# Designing a minibinder against ribosomal protein uL30

The target was large ribosomal subunit protein uL30 from Thermotoga neapolitana.

Target sequence: MPKKLKIKLVKSPIGYPWDQKDTVKRLGLRRMNQVVIKDDCPQIRGMIRKVRHLVEVEEVEEGGNEA

Starting binder: SLFRDLLGDLEFQFEDSDDAEMQRIIRVMARNGGEDGYTASAELEDALEAAVARLARLIVAAEENGEDEQLRADYAFMFRRAREVLREVRRARQ

Here is the predicted structure of the unmutated complex.
């Protein structure tokens, strides 16, 4: 059953290494306090892990019980 | 590298903004540099000088307008980093 991840940018990426800023951008986070919804998959979780100090993450079960 | 980190900071802060001057600066920096390096051209040096000047003005404006502490700190950080990169570029062009 696919789950979703709710990801919020809670710390400024200014001054962090370029690759972390790039990861934030690739997650679709362009502004402070912006929230994005992503599929829960290994690629997305890997990206979150790289920037775990910049984001807050919540697992969301949307559409999980639908046929 | 300091150049790549600075470019990333400027892109994050300004790519969605209405600051046309910074948008132009970012474009010049991006075409003179990339993954792990840059071309220390006259064009790049001019863009970095413009970035230093623009960030100095933004710092003053942010203080006058009582802007958020984090925003002011971010501007100051980018200002110092831009001066460091400009020094690197100037030295490389000697």
């Amino acid at each position: 059953m696919p789950k979703k991840l709710k990801i919020k940018l809670v710390k400024s990426p200014i001054g962090y290494p370029w690759d972390q800023k790039d990861t934030v951008k690739r997650l679709g986070l362009r502004r402070m306090n912006q929230v994005v919804i992503k599929d829960d998959c290994p690629q997305i979780r890997g990206m979150i892990r790289k920037v775990r100090h910049l984001v807050e993450v919540e697992e969301v079960e949307e559409g999980g019980n639908e046929a | 590298s300091l150049f790549r980190d600075l470019l990333g900071d400027l892109e994050f802060q300004f790519e969605d903004s209405d600051d046309a001057e910074m948008q132009r600066i970012i474009r010049v920096m991006a075409r003179n540099g990339g993954e792990d390096g840059y071309t220390a051209s006259a064009e790049l040096e001019d863009a970095l000088e413009a970035a230093v000047a623009r960030l100095a003005r933004l710092i003053v404006a942010a203080e006058e307008n009582g802007e958020d502490e984090q925003l002011r700190a971010d501007y100051a950080f980018m200002f110092r980093r831009a001066r460091e990169v400009l020094r690197e570029v100037r030295r490389a062009r000697q």

All structures and binding outcomes here were computed by a model, and none was measured experimentally.

## The binder's first and fourth helices

The first design changed R to Y at position 4 and Q to M at position 70, and predicted binding was reduced. Binder R4 had rested against target W18, and binder Q70 against target S12. The new complex could not be modelled reliably, so the cause stayed unclear.

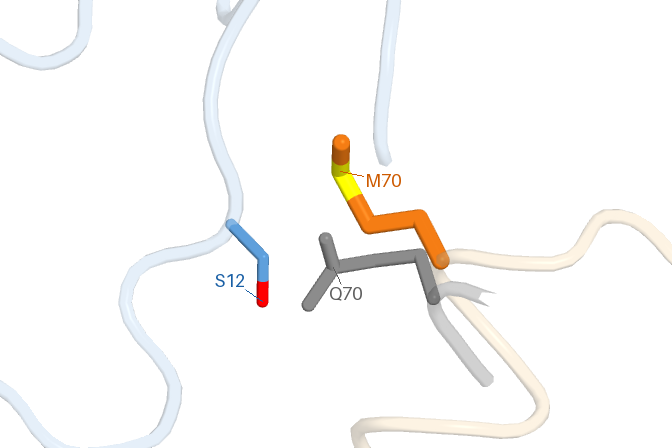
Q to M at binder position 70 beside target S12, with the old side chain gray, the new one orange and the target blue. Only one of the repeated predictions is pictured each time, with dashes for its possible hydrogen bonds; the text follows the consensus of the predictions, so the two can differ.

Computed binding also went down with R to F at position 4, D to Q at position 16 and D to L at position 74. Binder D16 had formed a salt bridge with target R30, and binder D74 a hydrogen bond with target S12. No dependable pose emerged, but glutamine lacks the charge for the former, and leucine's side chain cannot make the latter.

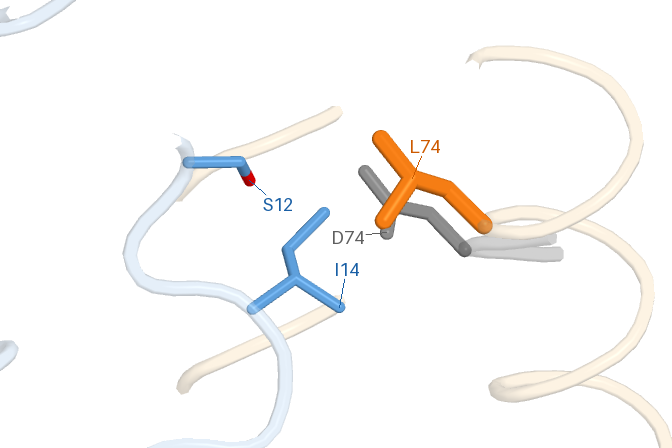
D to L at binder position 74, with target S12 and I14.

With Q to Y at position 70 and F to N at position 77, the modelled interaction got weaker. Binder F77, in the fourth helix, had covered target G15. Glycine leaves its backbone accessible to a flat ring, so losing that cover may have mattered, although the binder's placement was too uncertain to tell.

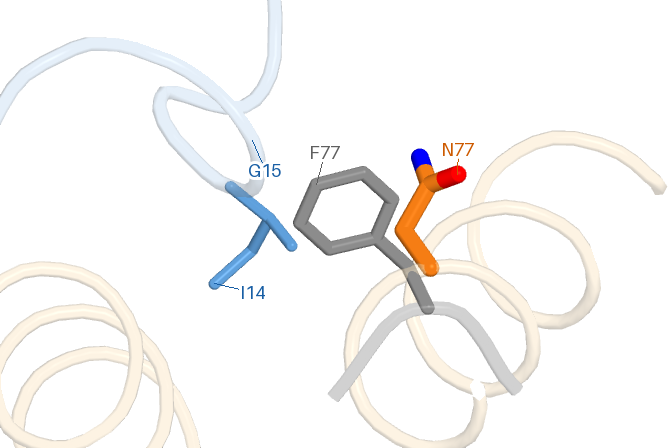
F to N at binder position 77, with target I14 and G15.

Next came R to I at position 4 and R to A at position 24, which improved predicted binding. Binder I4 lay against target W18, as arginine had, and binder E35 gained contact with the same tryptophan. A compact hydrophobic side chain plausibly suited that ring. Binder position 24 made no lasting contact either way, though an indirect contribution remained possible. This design replaced the start as the incumbent, the best so far.

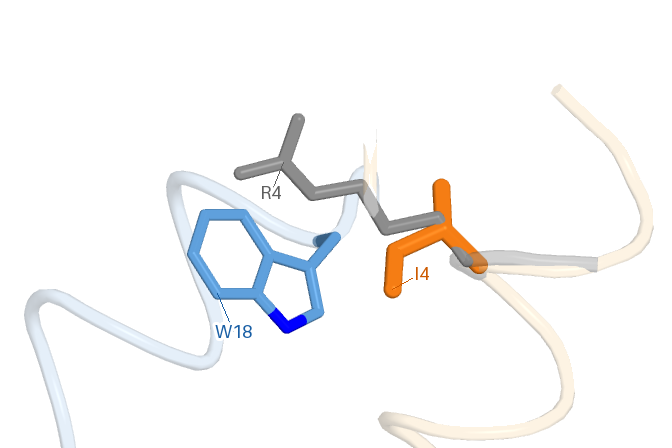
R to I at binder position 4, with target W18.

## The first helix and the binder's loops

Combining I to R at position 4, F to L at position 12 and D to E at position 16 made the modelled interaction much weaker. Binder F12 had touched target L9, P13, I14 and R30, whereas leucine reached only target P13 and K21. Binder E16 kept the salt bridge, but binder E35 left target W18. Poorer packing therefore seemed a likelier cause than lost charge pairing.

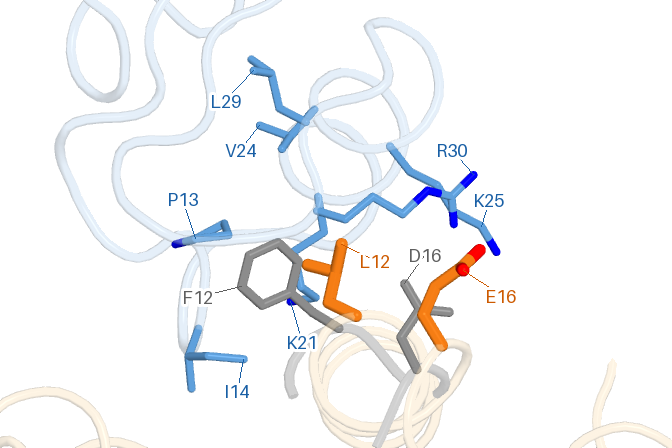
F to L at binder position 12 and D to E at position 16, with target residues including P13, I14, K21 and R30.

A design with D to M at both positions 5 and 74 was computed to be strongly unfavorable. These aspartates had hydrogen bonded to the target's W18 backbone and S12, respectively. Methionine is a poor substitute in that role, which may explain why no convincing complex was found.

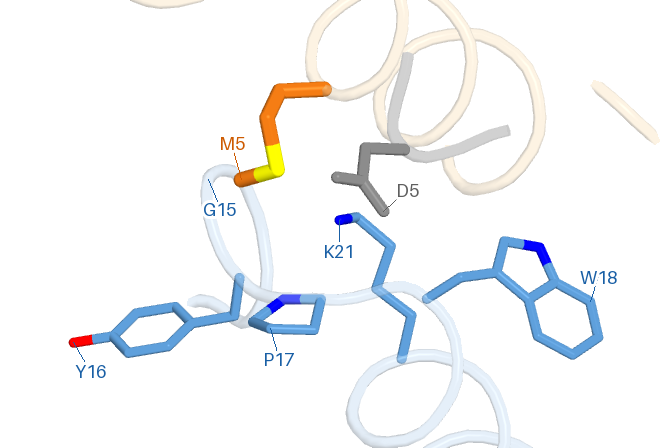
D to M at binder position 5, with target G15, Y16, P17, W18 and K21.

Predicted binding was reduced by E to V at position 11, Q to N at position 13 and E to Q at position 35. The first two sites stayed peripheral, while binder Q35 only grazed target W18. Binder I4 and D5 also lost their hold on that tryptophan, and binder F12 traded target I14 for K21 and V24. This suggested a shifted interface that new contacts, including binder Q70 on target M32, did not offset.

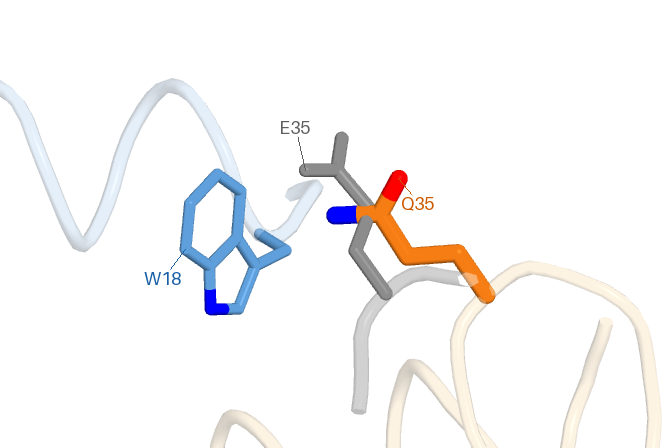
E to Q at binder position 35, with target W18.

## Around target I14, K21 and K25

After F to Y at position 12 and Q to D at position 70, computed binding went down sharply. Tyrosine added a hydroxyl to a ring that had sat among target L9, P13 and I14, and aspartate added charge near target S12. Burying either could be costly, but there was no trustworthy pose to check.

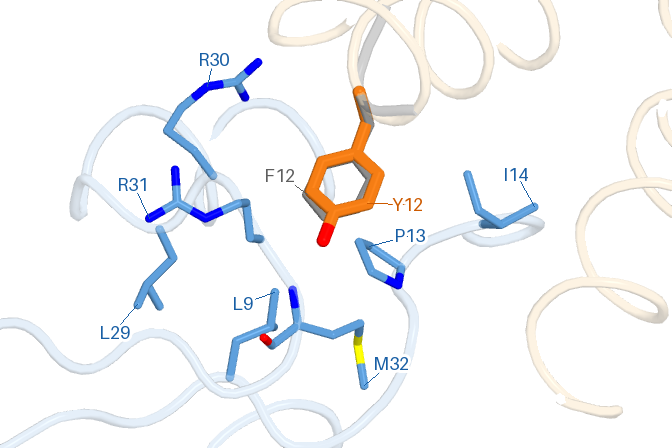
F to Y at binder position 12, overlaid on the incumbent's pose, with target residues including L9, P13, I14 and R30.

The pairing of G to R at position 8 and E to Q at position 15 greatly reduced predicted binding. Binder R8 made fuller contact with target W18 and K21 than glycine had, but brought positive charge toward that lysine. Binder Q15 lost the glutamate's salt bridges to target K25 and R30. Both substitutions plausibly worsened the match to this basic surface.

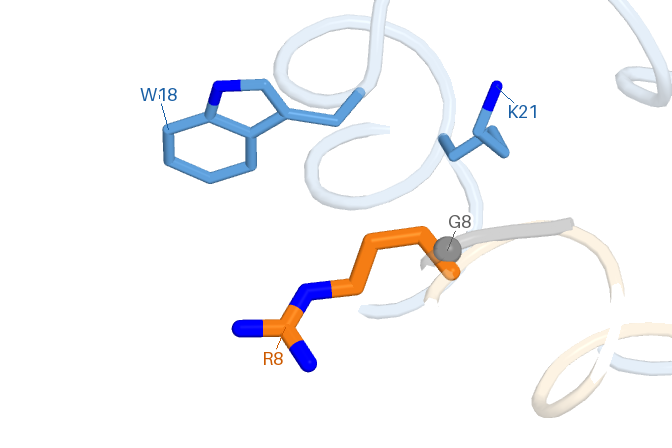
G to R at binder position 8, with target W18 and K21.

With F to W at position 12, E to P at position 35 and F to T at position 77, the modelled interaction got stronger. Binder W12 kept phenylalanine's partners and added target V24, K25 and L29, suggesting that the larger ring filled the site better. Binder T77 touched target I14 instead of G15, while binder P35 had no consistent partner. Binder D5 gained target P17 and binder R81 gained target G15, although binder D9 lost its packing against target K21. No substitution was tested alone, and all three entered the new incumbent.

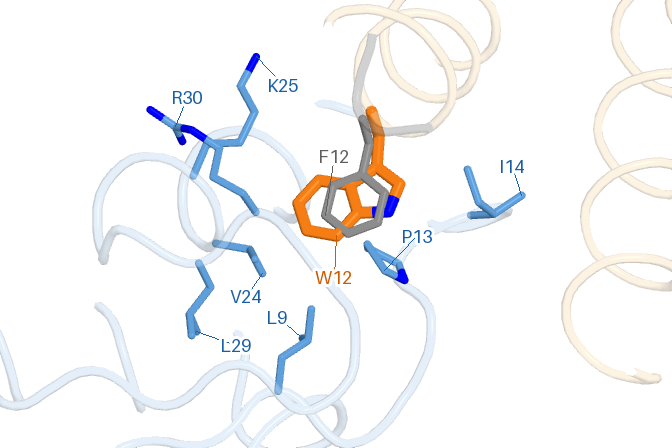
F to W at binder position 12, with target L9, P13, I14, V24, K25, L29 and R30.

## Along the target from I14 to W18

Changing I to R at position 4 and Q to F at position 13 was computed to be unfavorable. Binder R4 still met target W18, and binder F13 leaned on target I14, which glutamine had only brushed. These contacts did not explain the decline.

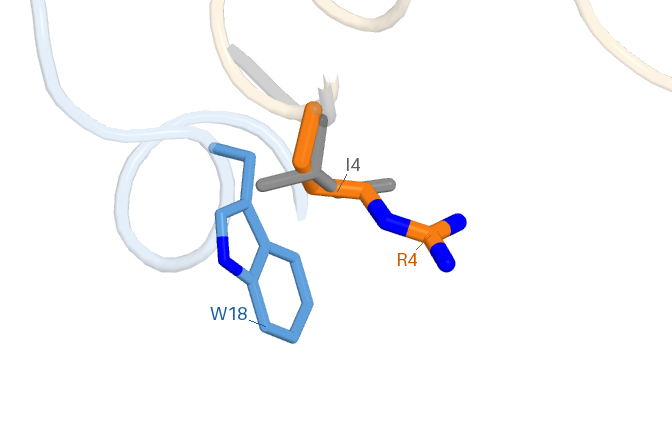
I to R at binder position 4, with target W18.

Computed binding went down with I to Y at position 4 and T to Q at position 77. Binder Q77 reached target G15 as well as I14, but binder Y4 scarcely met target W18. Losing the isoleucine's packing may have outweighed the added contact.

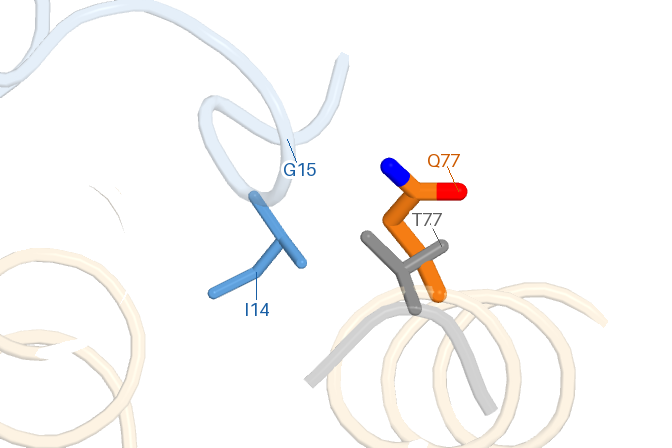
T to Q at binder position 77, with target I14 and G15.

For D to K at position 5 and M to L at position 78, predicted binding was heavily reduced. Binder D5 had engaged target P17 and the W18 backbone, while binder M78 had rested on target I14. Lysine's side chain cannot accept a hydrogen bond as aspartate's does, a possible cause that the uncertain pose left unconfirmed.

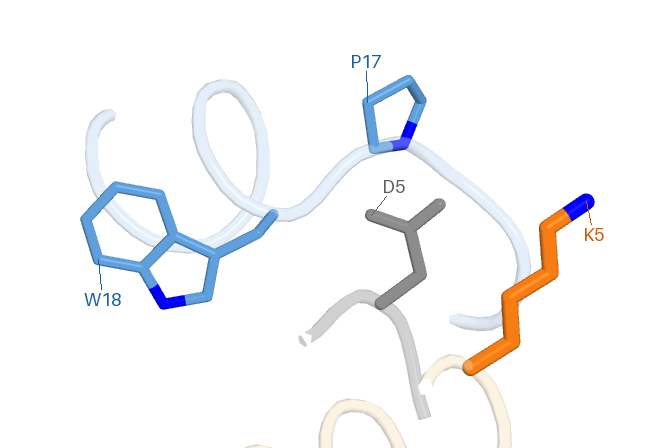
D to K at binder position 5, with target P17 and W18.

## Charges near target K21 and K25

The next design carried E to Q at position 45 and R to L at position 81, and computed binding went up. Binder R81 had hydrogen bonded to the target's G15 backbone, but sat near the positive target K21. Leucine made no persistent contact, nor did either residue at binder position 45. Binder D9 regained its packing on target K21, so relief of repulsion was a reasonable, unproven explanation. Both substitutions were carried into the incumbent.

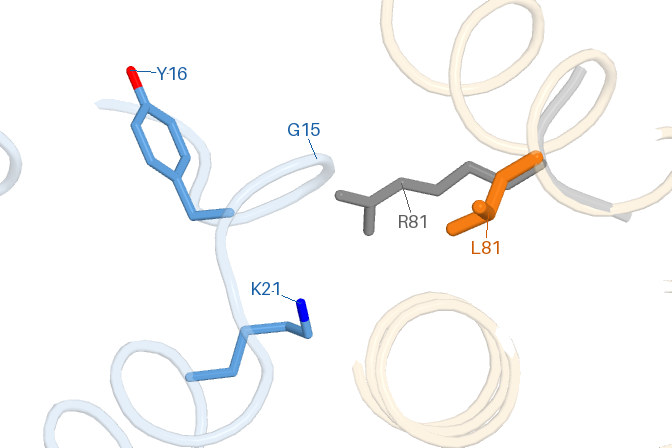
R to L at binder position 81, with target G15, Y16 and K21.

Together, I to R at position 4, G to D at position 8 and E to G at position 15 made the modelled interaction far weaker. Binder R4 still touched target W18, and binder D8 contacted target W18 and K21. However, binder position 15 lost its salt bridge to target K25, binder D5 lost its hydrogen bond, and binder W12 lost target K25 and L29. The disruption apparently spread beyond the substituted sites.

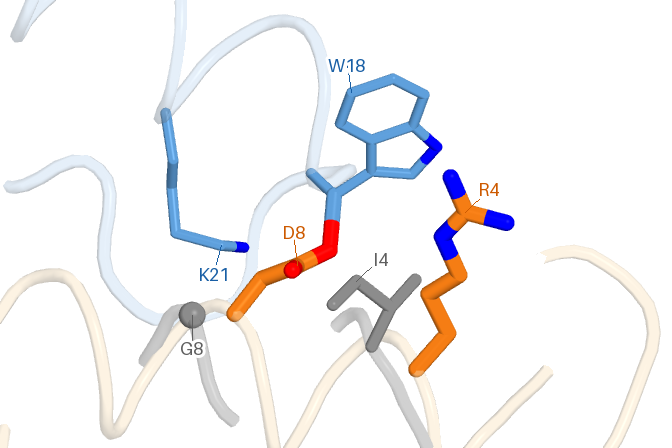
G to D at binder position 8 and I to R at position 4, with target W18 and K21.

A design with D to E at position 9, E to A at position 15 and D to L at position 74 was computed to be highly unfavorable. Binder D9 had linked the target's G15 backbone and K21, an arrangement that longer glutamate might not fit. The other substitutions removed polar partners for target K25 and S12. Without a reliable pose, these remained inferences.

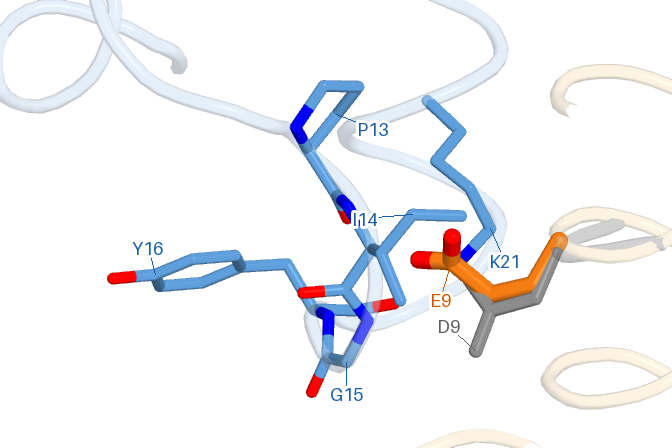
D to E at binder position 9, overlaid on the incumbent's pose, with target P13, I14, G15, Y16 and K21.

## The whole interface

The best design was the incumbent carrying I4, W12, A24, P35, Q45, T77 and L81, with predicted binding greatly improved over the start.

Final binder: SLFIDLLGDLEWQFEDSDDAEMQAIIRVMARNGGPDGYTASAELQDALEAAVARLARLIVAAEENGEDEQLRADYATMFRLAREVLREVRRARQ

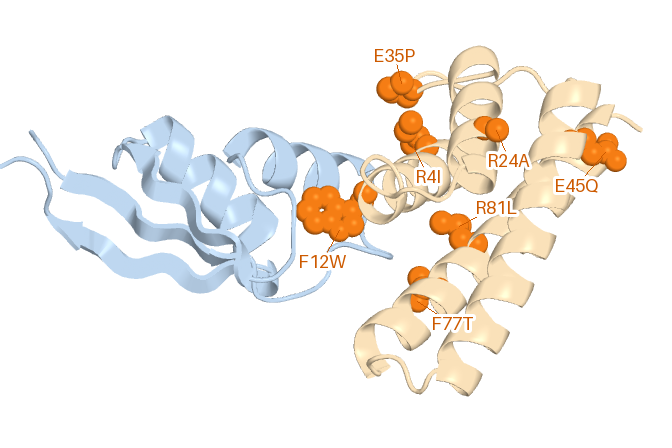
The final complex, with the target pale blue, the binder pale orange and side chains that differ from the start as orange spheres.

The predictions favored a large aromatic side chain at binder position 12, with tryptophan spanning the target patch around P13, I14, V24 and L29. They also favored compact hydrophobic packing on target W18, supplied by binder I4 and, in the final model, P35. Binder T77 and M78 covered target I14.

Around that packing, the favored designs kept acidic and polar groups: binder D5 for the target's W18 backbone, binder D9 for target G15 and K21, binder E15 for target K25, and binder Q70 and D74 for target S12. Binder D16 paired with a target arginine, initially R30 and finally R31.

The predictions argued against removing those acids, placing positive charge near target K21, or using leucine or tyrosine at binder position 12 and arginine or aromatics at position 4. Because substitutions always came in groups, each of these preferences was inferred from combinations.